# Shaping a Minibinder Against a DUF5625 Protein

A tyrosine stands near the end of a leucine-rich helix in the target, a DUF5625 domain-containing protein from Thermaceae. That helix and the neighboring strands and loops form the site for a 65-residue minibinder of three helices. All structures and binding effects described here are computed, not measured.

Target sequence: MRTLLILAVLLGGLYLYAENFGLAIGAPPFIPVYYWKYTGTATKQLRVSGIADSVKIMLSGGLSEGSVTIELRQGGQLVSTPKTYTGTFKDQLQYRVSPGLYDIVFRIERAKGSVRYDWVSTKFDPY

Starting binder: SLAEAMEAMSDEELLAFLRELKRTLEIMQKYMPPDDPQQAPARILVAMSLATTNRAIRETEARLQ

Structure prediction before any mutation:
Amino acid sequence: MRTLLILAVLLGGLYLYAENFGLAIGAPPFIPVYYWKYTGTATKQLRVSGIADSVKIMLSGGLSEGSVTIELRQGGQLVSTPKTYTGTFKDQLQYRVSPGLYDIVFRIERAKGSVRYDWVSTKFDPY
Amino acid sequence: SLAEAMEAMSDEELLAFLRELKRTLEIMQKYMPPDDPQQAPARILVAMSLATTNRAIRETEARLQ
């Protein structure tokens, strides 16, 4: 049946793509991101306004290989010290910032595993 | 190979496999964010695979009638 042959070719192509470039599947903050040898970046915008004066980024998960690096940027400029996670981790980053529009950049390198991400603008909580 | 495995299945086994594959491809399509341009080829391959899976399901269902 030619339909099955076409399907096998398409799935073979998807497999080869995944082996060479990786896949990332998820819906943060609602569903964890699952990585299969993934290299890439994701950017989420967050507006800090009103009485909020910080950006909080929470992440937890495990990577059998590769890394994820968290950066906070405003207008393309780095406003945080990048932090890189490998292996198993659970952490919370909080940056005191002025009001404005921020980009949270998730830089992923050859990652395999899963990570749950969340982020919010809030009042700074030193503890 | 995958093609050989699918051709060796009975039509009932094949239909069950195709329905599970459809579910998997639907999850992949829903949760591969479009905002990563590096994943565009993978999204296209998933969409084409899903359409082809649906056609294979219809053809297999017709044979089982």
């Amino acid at each position: 049946m030619r339909t099955l042959l076409i399907l096998a070719v398409l799935l073979g192509g998807l497999y080869l793509y995944a082996e060479n470039f990786g896949l990332a599947i998820g819906a943060p903050p609602f569903i964890p991101v699952y990585y299969w040898k993934y290299t890439g970046t994701a950017t989420k915008q967050l507006r800090v306004s009103g009485i909020a004066d910080s950006v909080k980024i929470m992440l937890s998960g495990g990577l059998s290989e590769g890394s994820v690096t968290i950066e906070l940027r405003q207008g393309g400029q780095l406003v945080s010290t990048p932090k890189t996670y490998t292996g198993t981790f659970k952490d919370q980053l909080q940056y005191r910032v002025s009001p404005g529009l921020y980009d949270i950049v998730f830089r992923i390198e050859r990652a395999k595993g899963s990570v749950r991400y969340d982020w919010v603008s809030t009042k700074f909580d030193p503890y | 190979s995958l093609a050989e495995a699918m051709e060796a299945m009975s039509d009932e086994e094949l239909l069950a496999f195709l329905r599970e594959l459809k579910r998997t491809l639907e999850i992949m399509q829903k949760y591969m964010p479009p905002d990563d341009p590096q994943q565009a080829p993978a999204r296209i391959l998933v969409a084409m695979s899903l359409a082809t899976t649906n056609r294979a399901i219809r053809e297999t269902e017709a044979r089982l009638q």

Residues belong to the binder unless assigned to the target. Each variant is made from, and compared with, the current lead, initially the starting design.

## T24I + E26Q

Thr24 and Glu26, in helix 2, have no steady contact with the target. With T24I + E26Q, the binder is expected to bind about as tightly. Neither replacement engages the target, which probably explains the indifference, although Gln38 loses a hydrogen bond to the backbone of target Thr39. The starting design remains the lead.

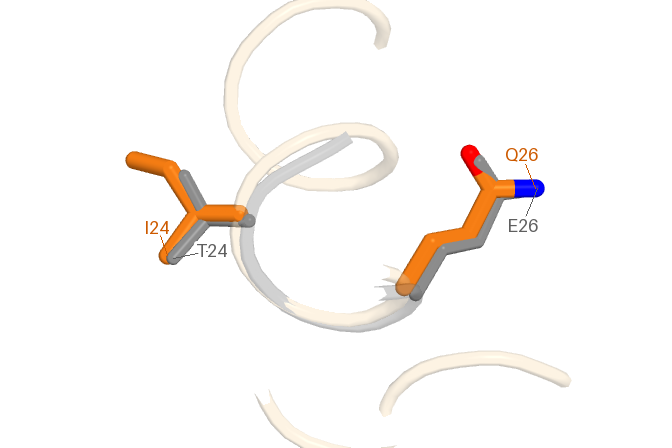
T24I + E26Q, with no target residue near enough to draw; in close-ups, old side chains are gray, new ones orange and target residues blue. In every panel, a dashed line is a polar contact in that particular model; some don't hold up in repeat predictions, and the text doesn't count them.

## L14I + A42Q

Leu14 in helix 2 rests against target Leu4, and Ala42 in helix 3 against target Tyr17. The predicted affinity of L14I + A42Q is compromised. Ile14 only grazes target Leu4. Gln42 adds contact with target Leu14 and a hydrogen bond to the backbone of target Gly22, but helix 1 loses some packing and the Gln38 backbone releases target Tyr17. The larger side chain may shift the binder, so that local gains cost contacts elsewhere.

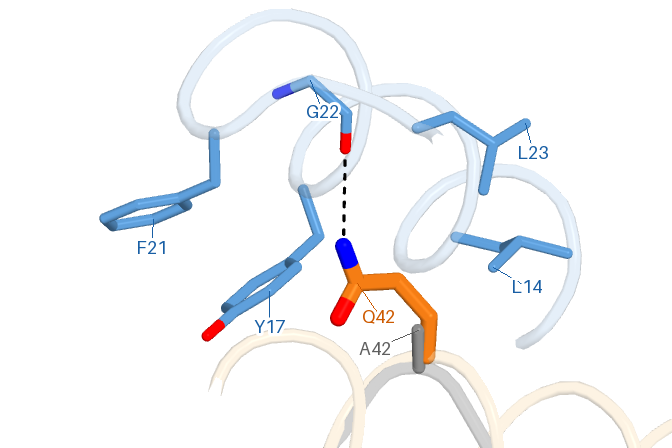
A42Q beside target Leu14, Tyr17, Gly22 and Leu23.

## K30A + Y31G + I44A

Lys30 and Ile44 make no lasting target contact. Tyr31, at the end of helix 2, lies against target Gly26, Ala27 and Ile31 and forms a backbone-to-backbone hydrogen bond with that glycine. Following K30A + Y31G + I44A, predicted binding is enhanced, and this variant becomes the current lead.

Gly31 gives up the ring's packing but keeps the hydrogen bond, which needs no side chain. Gln38 now packs against target Tyr38, while Arg63 leaves target Met1. Trimming bulk may let the binder settle more comfortably, but no single mutation can be credited.

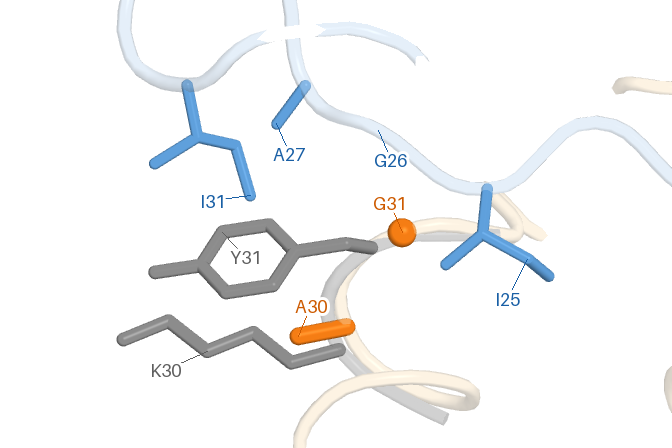
Y31G and K30A near target Ile25, Gly26, Ala27 and Ile31.

## Q38M + P41M

Gln38, in the loop before helix 3, hydrogen-bonds to target Tyr38 and the backbone of target Thr39, while its own backbone bonds to target Tyr17. Pro41 lies against that same Tyr17. Compared with the current lead, Q38M + P41M is predicted to be weaker. Met41 still touches the tyrosine, but Met38 retains only its backbone bond. Methionine lacks glutamine's hydrogen-bonding amide, a likely source of the loss.

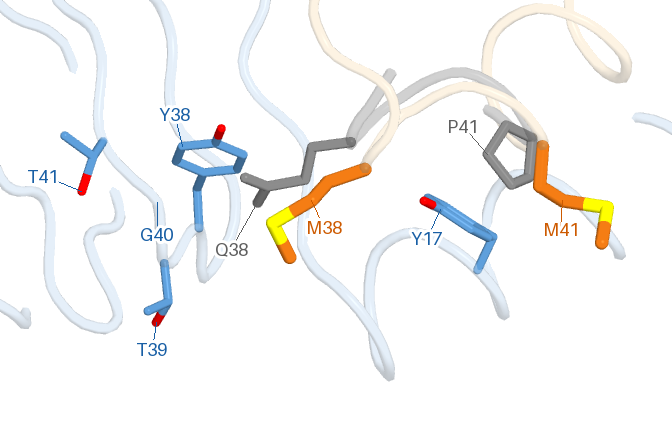
Q38M + P41M among target Tyr17, Tyr38, Thr39 and Thr41.

## Q39Y + M48V

Gln39, in the same loop, hydrogen-bonds to the backbone of target Ala24 and packs against target Ala24 and Tyr38. Met48 in helix 3 touches target Leu10. With Q39Y + M48V, the binder is expected to bind far less tightly. Tyr39 keeps the bond but loses the alanine packing, and Gln38 no longer packs on target Tyr38. Val48 still reaches the leucine. A rigid ring may fit this loop poorly, though these modest contact changes hardly explain so large a drop.

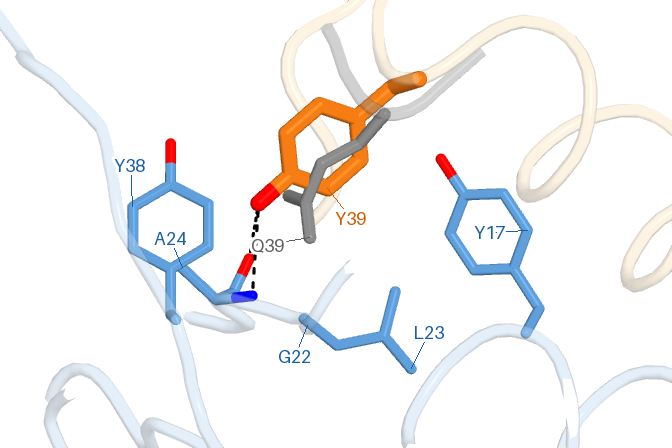
Q39Y beside target Leu23, Ala24 and Tyr38.

## L25F + S49R

Leu25 in helix 2 brushes target Leu11, and Ser49 in helix 3 sits just within reach of target Leu7, Leu10 and Leu11. The predicted affinity of L25F + S49R is severely compromised. No reliable bound arrangement emerges, so new contacts cannot be read. Arginine plausibly forces a long, charged side chain among leucines that offer it no polar partner.

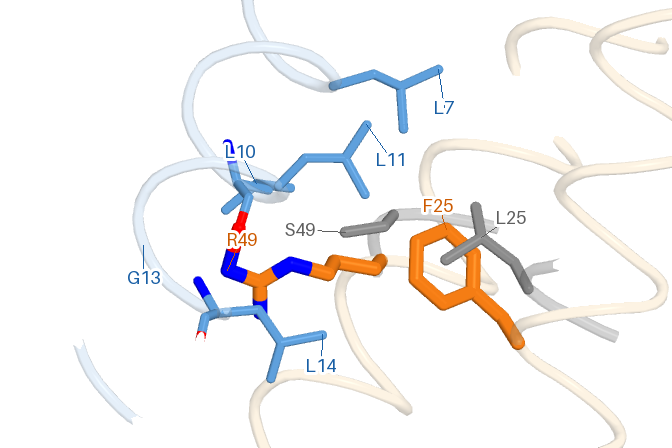
S49R and L25F facing target Leu7, Leu10, Leu11 and Leu14.

## E7K + P41R + A42S

Glu7 in helix 1 contacts target Met1, while Pro41 and Ala42 together cradle target Tyr17. Following E7K + P41R + A42S, predicted binding is sharply reduced, and the binder's placement becomes uncertain. Making both neighbors of the tyrosine polar may spoil a compact nonpolar seat, although the charge reversal at position 7 could also contribute.

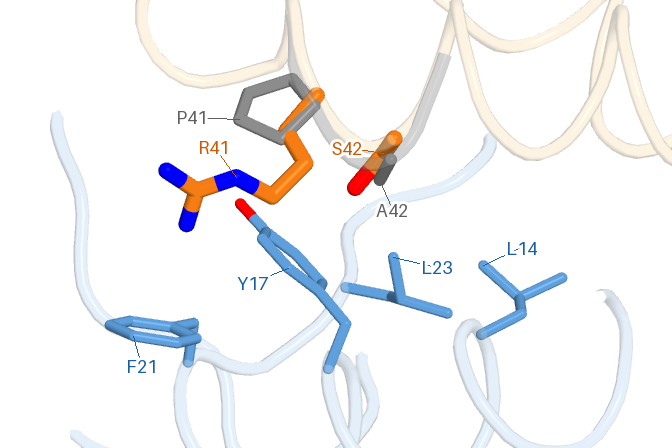
A42S and P41R, overlaid on the earlier design's pose, near target Leu14, Tyr17 and Phe21.

## M28K + S49P + A56E

Met28 in helix 2 packs against target Ile25. Ser49 lightly touches the target's leucines, and Ala56 in helix 3 skims target Thr3 and Leu4. Against the current lead, M28K + S49P + A56E is predicted to be much weaker, and the modelled complex is too uncertain to interpret. Each mutation is a possible cause: lysine and glutamate bring charge to largely nonpolar surfaces, and proline interrupts the backbone hydrogen bonding of a helix.

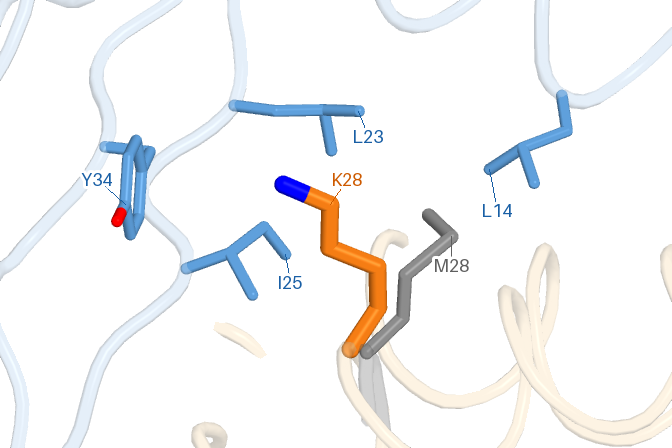
M28K, overlaid on the earlier design's pose, near target Leu14, Leu23, Ile25 and Tyr34.

## L21M + I27T + Q38E

In helix 2, Leu21 spans target Leu7 and Leu11, and Ile27 grazes target Ile25. Gln38 ties the loop to target Tyr17, Tyr38 and Thr39. With L21M + I27T + Q38E, the binder is expected to bind less tightly.

Met21 packs only on target Leu11, while Thr27 remains peripheral. Glu38 still bonds to target Tyr38 but trades its other links for target Thr41. Glutamate's side chain, unlike glutamine's, normally cannot donate a hydrogen bond, which may redirect the loop. The thinner packing at position 21 could matter too.

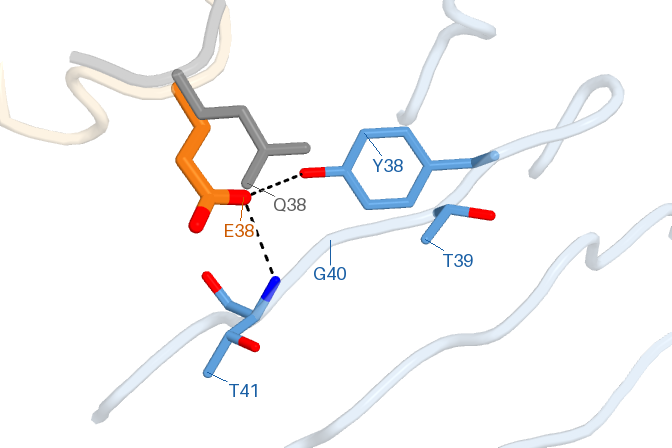
Q38E beside target Tyr38, Thr39, Gly40 and Thr41.

## L21I + Q39E + R55L

Leu21 contacts target Leu7 and Leu11, Gln39 bonds to the backbone of target Ala24, and Arg55 in helix 3 lies against target Thr3. The predicted affinity of L21I + Q39E + R55L is badly compromised, with no dependable picture of the complex. Isoleucine branches closer to the backbone than leucine and may fit differently, while glutamate could place an unpaired charge against the target strand.

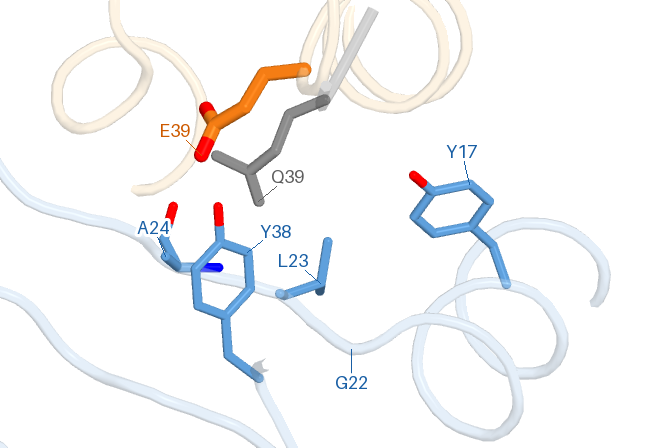
Q39E, overlaid on the earlier design's pose, near target Leu23, Ala24 and Tyr38.

## L21I + Q39M + S49V

Leu21 and Ser49 both face the target's leucines, and Gln39 holds target Ala24 and Tyr38. Following L21I + Q39M + S49V, predicted binding is greatly reduced.

Ile21 loses target Leu7 and scarcely reaches target Leu11. Met39 forfeits the hydrogen bond and moves to target Leu23. Val49 packs against target Leu10 and Leu11, but Met48 loses that Leu10 contact and Gln38 its packing on target Tyr38. The added hydrophobic contact apparently cannot offset these losses, and may itself crowd the interface.

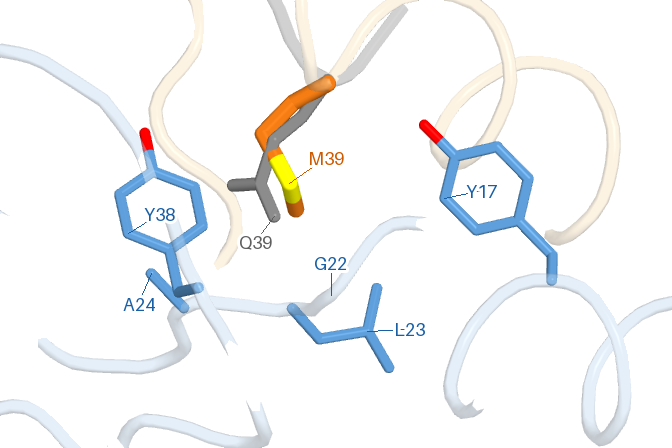
Q39M near target Leu23, Ala24 and Tyr38.

## M6I + D36N + S49Q

Met6 in helix 1 rests on target Leu4, Asp36 in the loop just reaches target Tyr38, and Ser49 faces the leucine patch. Relative to the current lead, M6I + D36N + S49Q is predicted to be far weaker, and no convincing binding mode appears. Arginine, proline, valine and now glutamine at position 49 all accompany large losses. This suggests limited room, although none is tested alone.

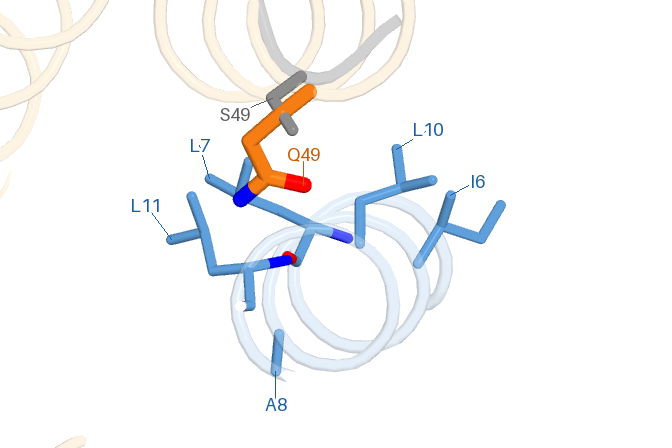
S49Q, overlaid on the earlier design's pose, facing target Leu7, Leu10 and Leu11.

## A3G + L21Y + R55Y

Ala3 in helix 1 brushes target Ala8, Leu21 bridges target Leu7 and Leu11, and Arg55 contacts target Thr3. With A3G + L21Y + R55Y, the binder is expected to bind much less tightly. Its position on the target is unresolved. Tyrosine may be too bulky for a spot that seems to suit leucine's shape, and glycine may loosen helix 1.

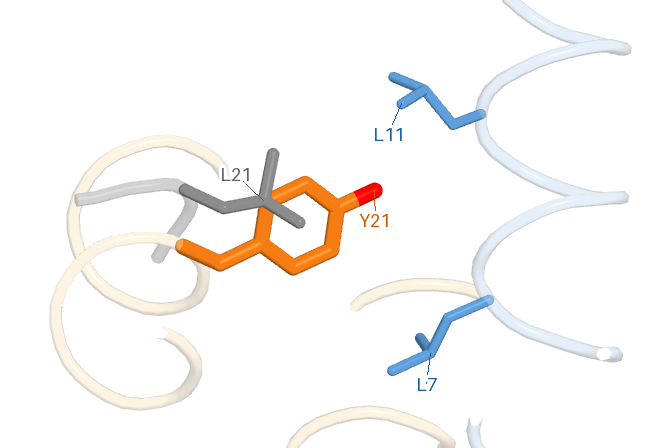
L21Y beside target Leu7 and Leu11.

## E7M + P37E

Glu7 lies against target Met1, whereas Pro37 in the loop has no steady target contact. The predicted affinity of E7M + P37E is improved, and both mutations join the current lead.

Met7 keeps the contact with target Met1, and Glu37 remains clear of the target. A flexible nonpolar side chain probably suits the target's methionine better than a charged one does. The contact pattern is unchanged, however, and Glu37 may contribute indirectly.

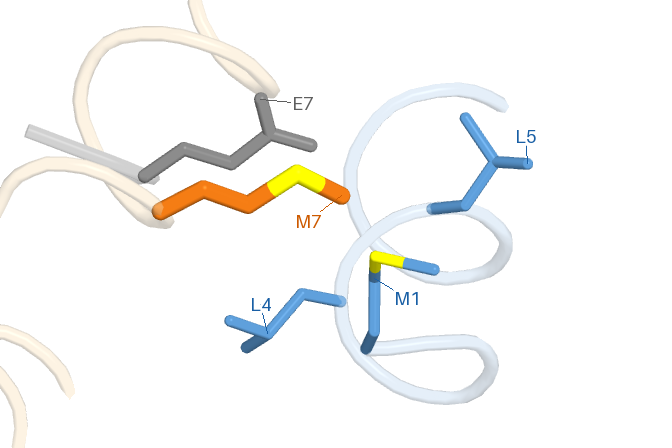
E7M beside target Met1, Leu4 and Leu5.

## D36V + A42V

Asp36 makes glancing contact with target Tyr38, and Ala42 sits against target Tyr17. Following D36V + A42V, predicted binding is strongly reduced. Val36 loses touch with the target. Val42 adds target Leu23 to its contacts, but the Gln38 backbone releases target Tyr17 and Gln39 stops packing on target Tyr38. That backbone bond also disappears in the A42Q variant, suggesting that extra bulk at position 42 displaces the loop.

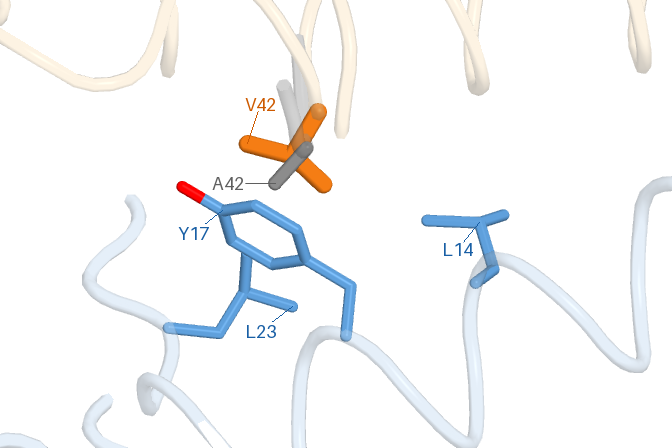
A42V among target Leu14, Tyr17 and Leu23.

## L2E + L14Q + Q39N

Leu2 in helix 1 covers target Leu11, Leu14 covers target Leu4, and Gln39 engages target Ala24 and Tyr38. Beside the current lead, L2E + L14Q + Q39N is predicted to be much weaker. Glu2 disengages, Gln14 hardly touches target Leu4, and the shorter Asn39 keeps the hydrogen bond without the packing. Leu18 picks up target Leu4, while Met6 loses target Ala8. Lost hydrophobic coverage is the likely common cause.

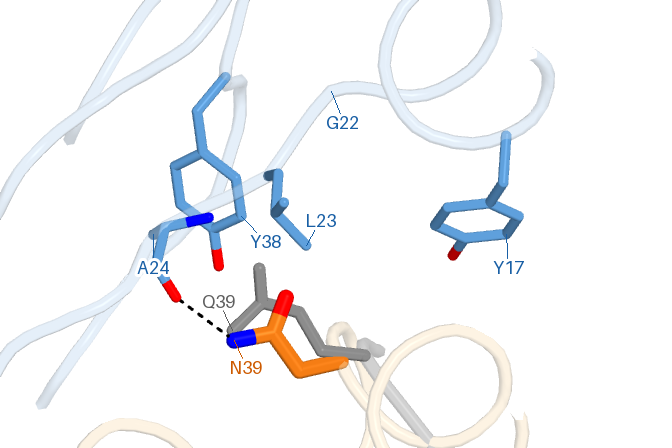
Q39N near target Leu23, Ala24 and Tyr38.

## L25F + E59K

Leu25 skims target Leu11, and Glu59 in helix 3 hydrogen-bonds to target Thr3. With L25F + E59K, the binder is expected to bind about as tightly, so the lead is unchanged. Phe25 packs more fully against the leucine, and Lys59 preserves the bond, presumably because a threonine hydroxyl can either donate or accept. Phenylalanine's acceptability here points to arginine as the main problem in L25F + S49R.

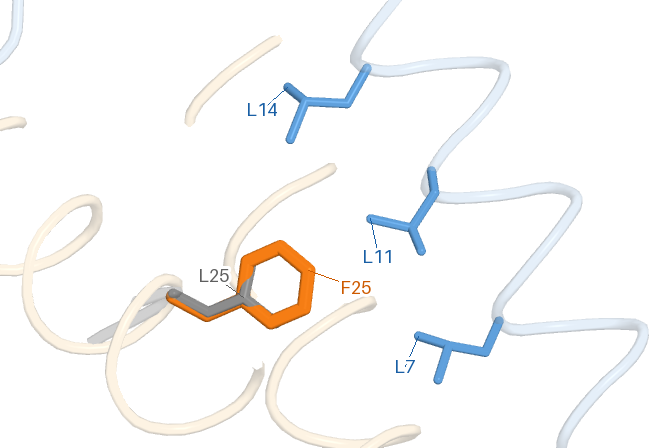
L25F beside target Leu7, Leu11 and Leu14.

## What the target asks of a binder

The best design carries E7M + K30A + Y31G + P37E + I44A. It is predicted to bind far better than the starting design, with a confidently modelled interface.

Final binder: SLAEAMMAMSDEELLAFLRELKRTLEIMQAGMPPDDEQQAPARALVAMSLATTNRAIRETEARLQ

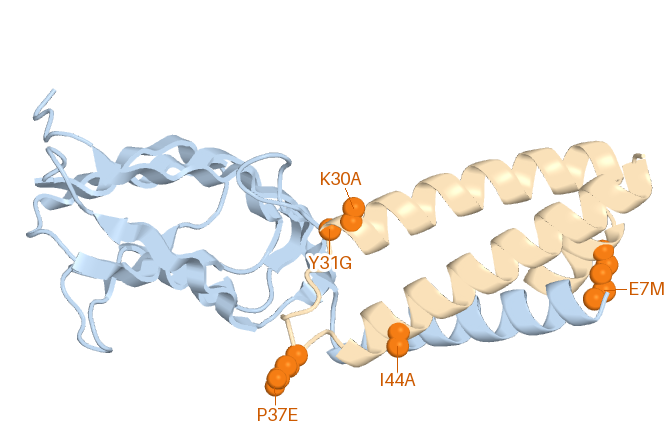
The final complex, with the target pale blue, the binder pale orange and the side chains that differ from the start as orange spheres.

The predictions favor nonpolar coverage of the target helix: Leu2, Met6, Leu14 and Leu21 over target Leu4, Leu7, Ala8 and Leu11, and Met7 at target Met1. From helix 3, Leu45, Val46, Met48 and Thr52 cover target Ile6, Leu7, Leu10 and Leu14. Met28 and Met32 hold target Ile25.

They also favor compact Pro41 and Ala42 against target Tyr17, a small Ser49 facing the leucines, and glutamines at 38 and 39 that combine hydrogen bonding with packing. Position 31 needs only its backbone to bond with target Gly26, and position 59 accepts either charge beside target Thr3.

Because mutations come in groups, these preferences remain inferences. The predictions argue against enlarging positions 42 and 49, replacing Leu21 or either loop glutamine, and putting polar or charged side chains where the binder's leucines and methionines cover the target.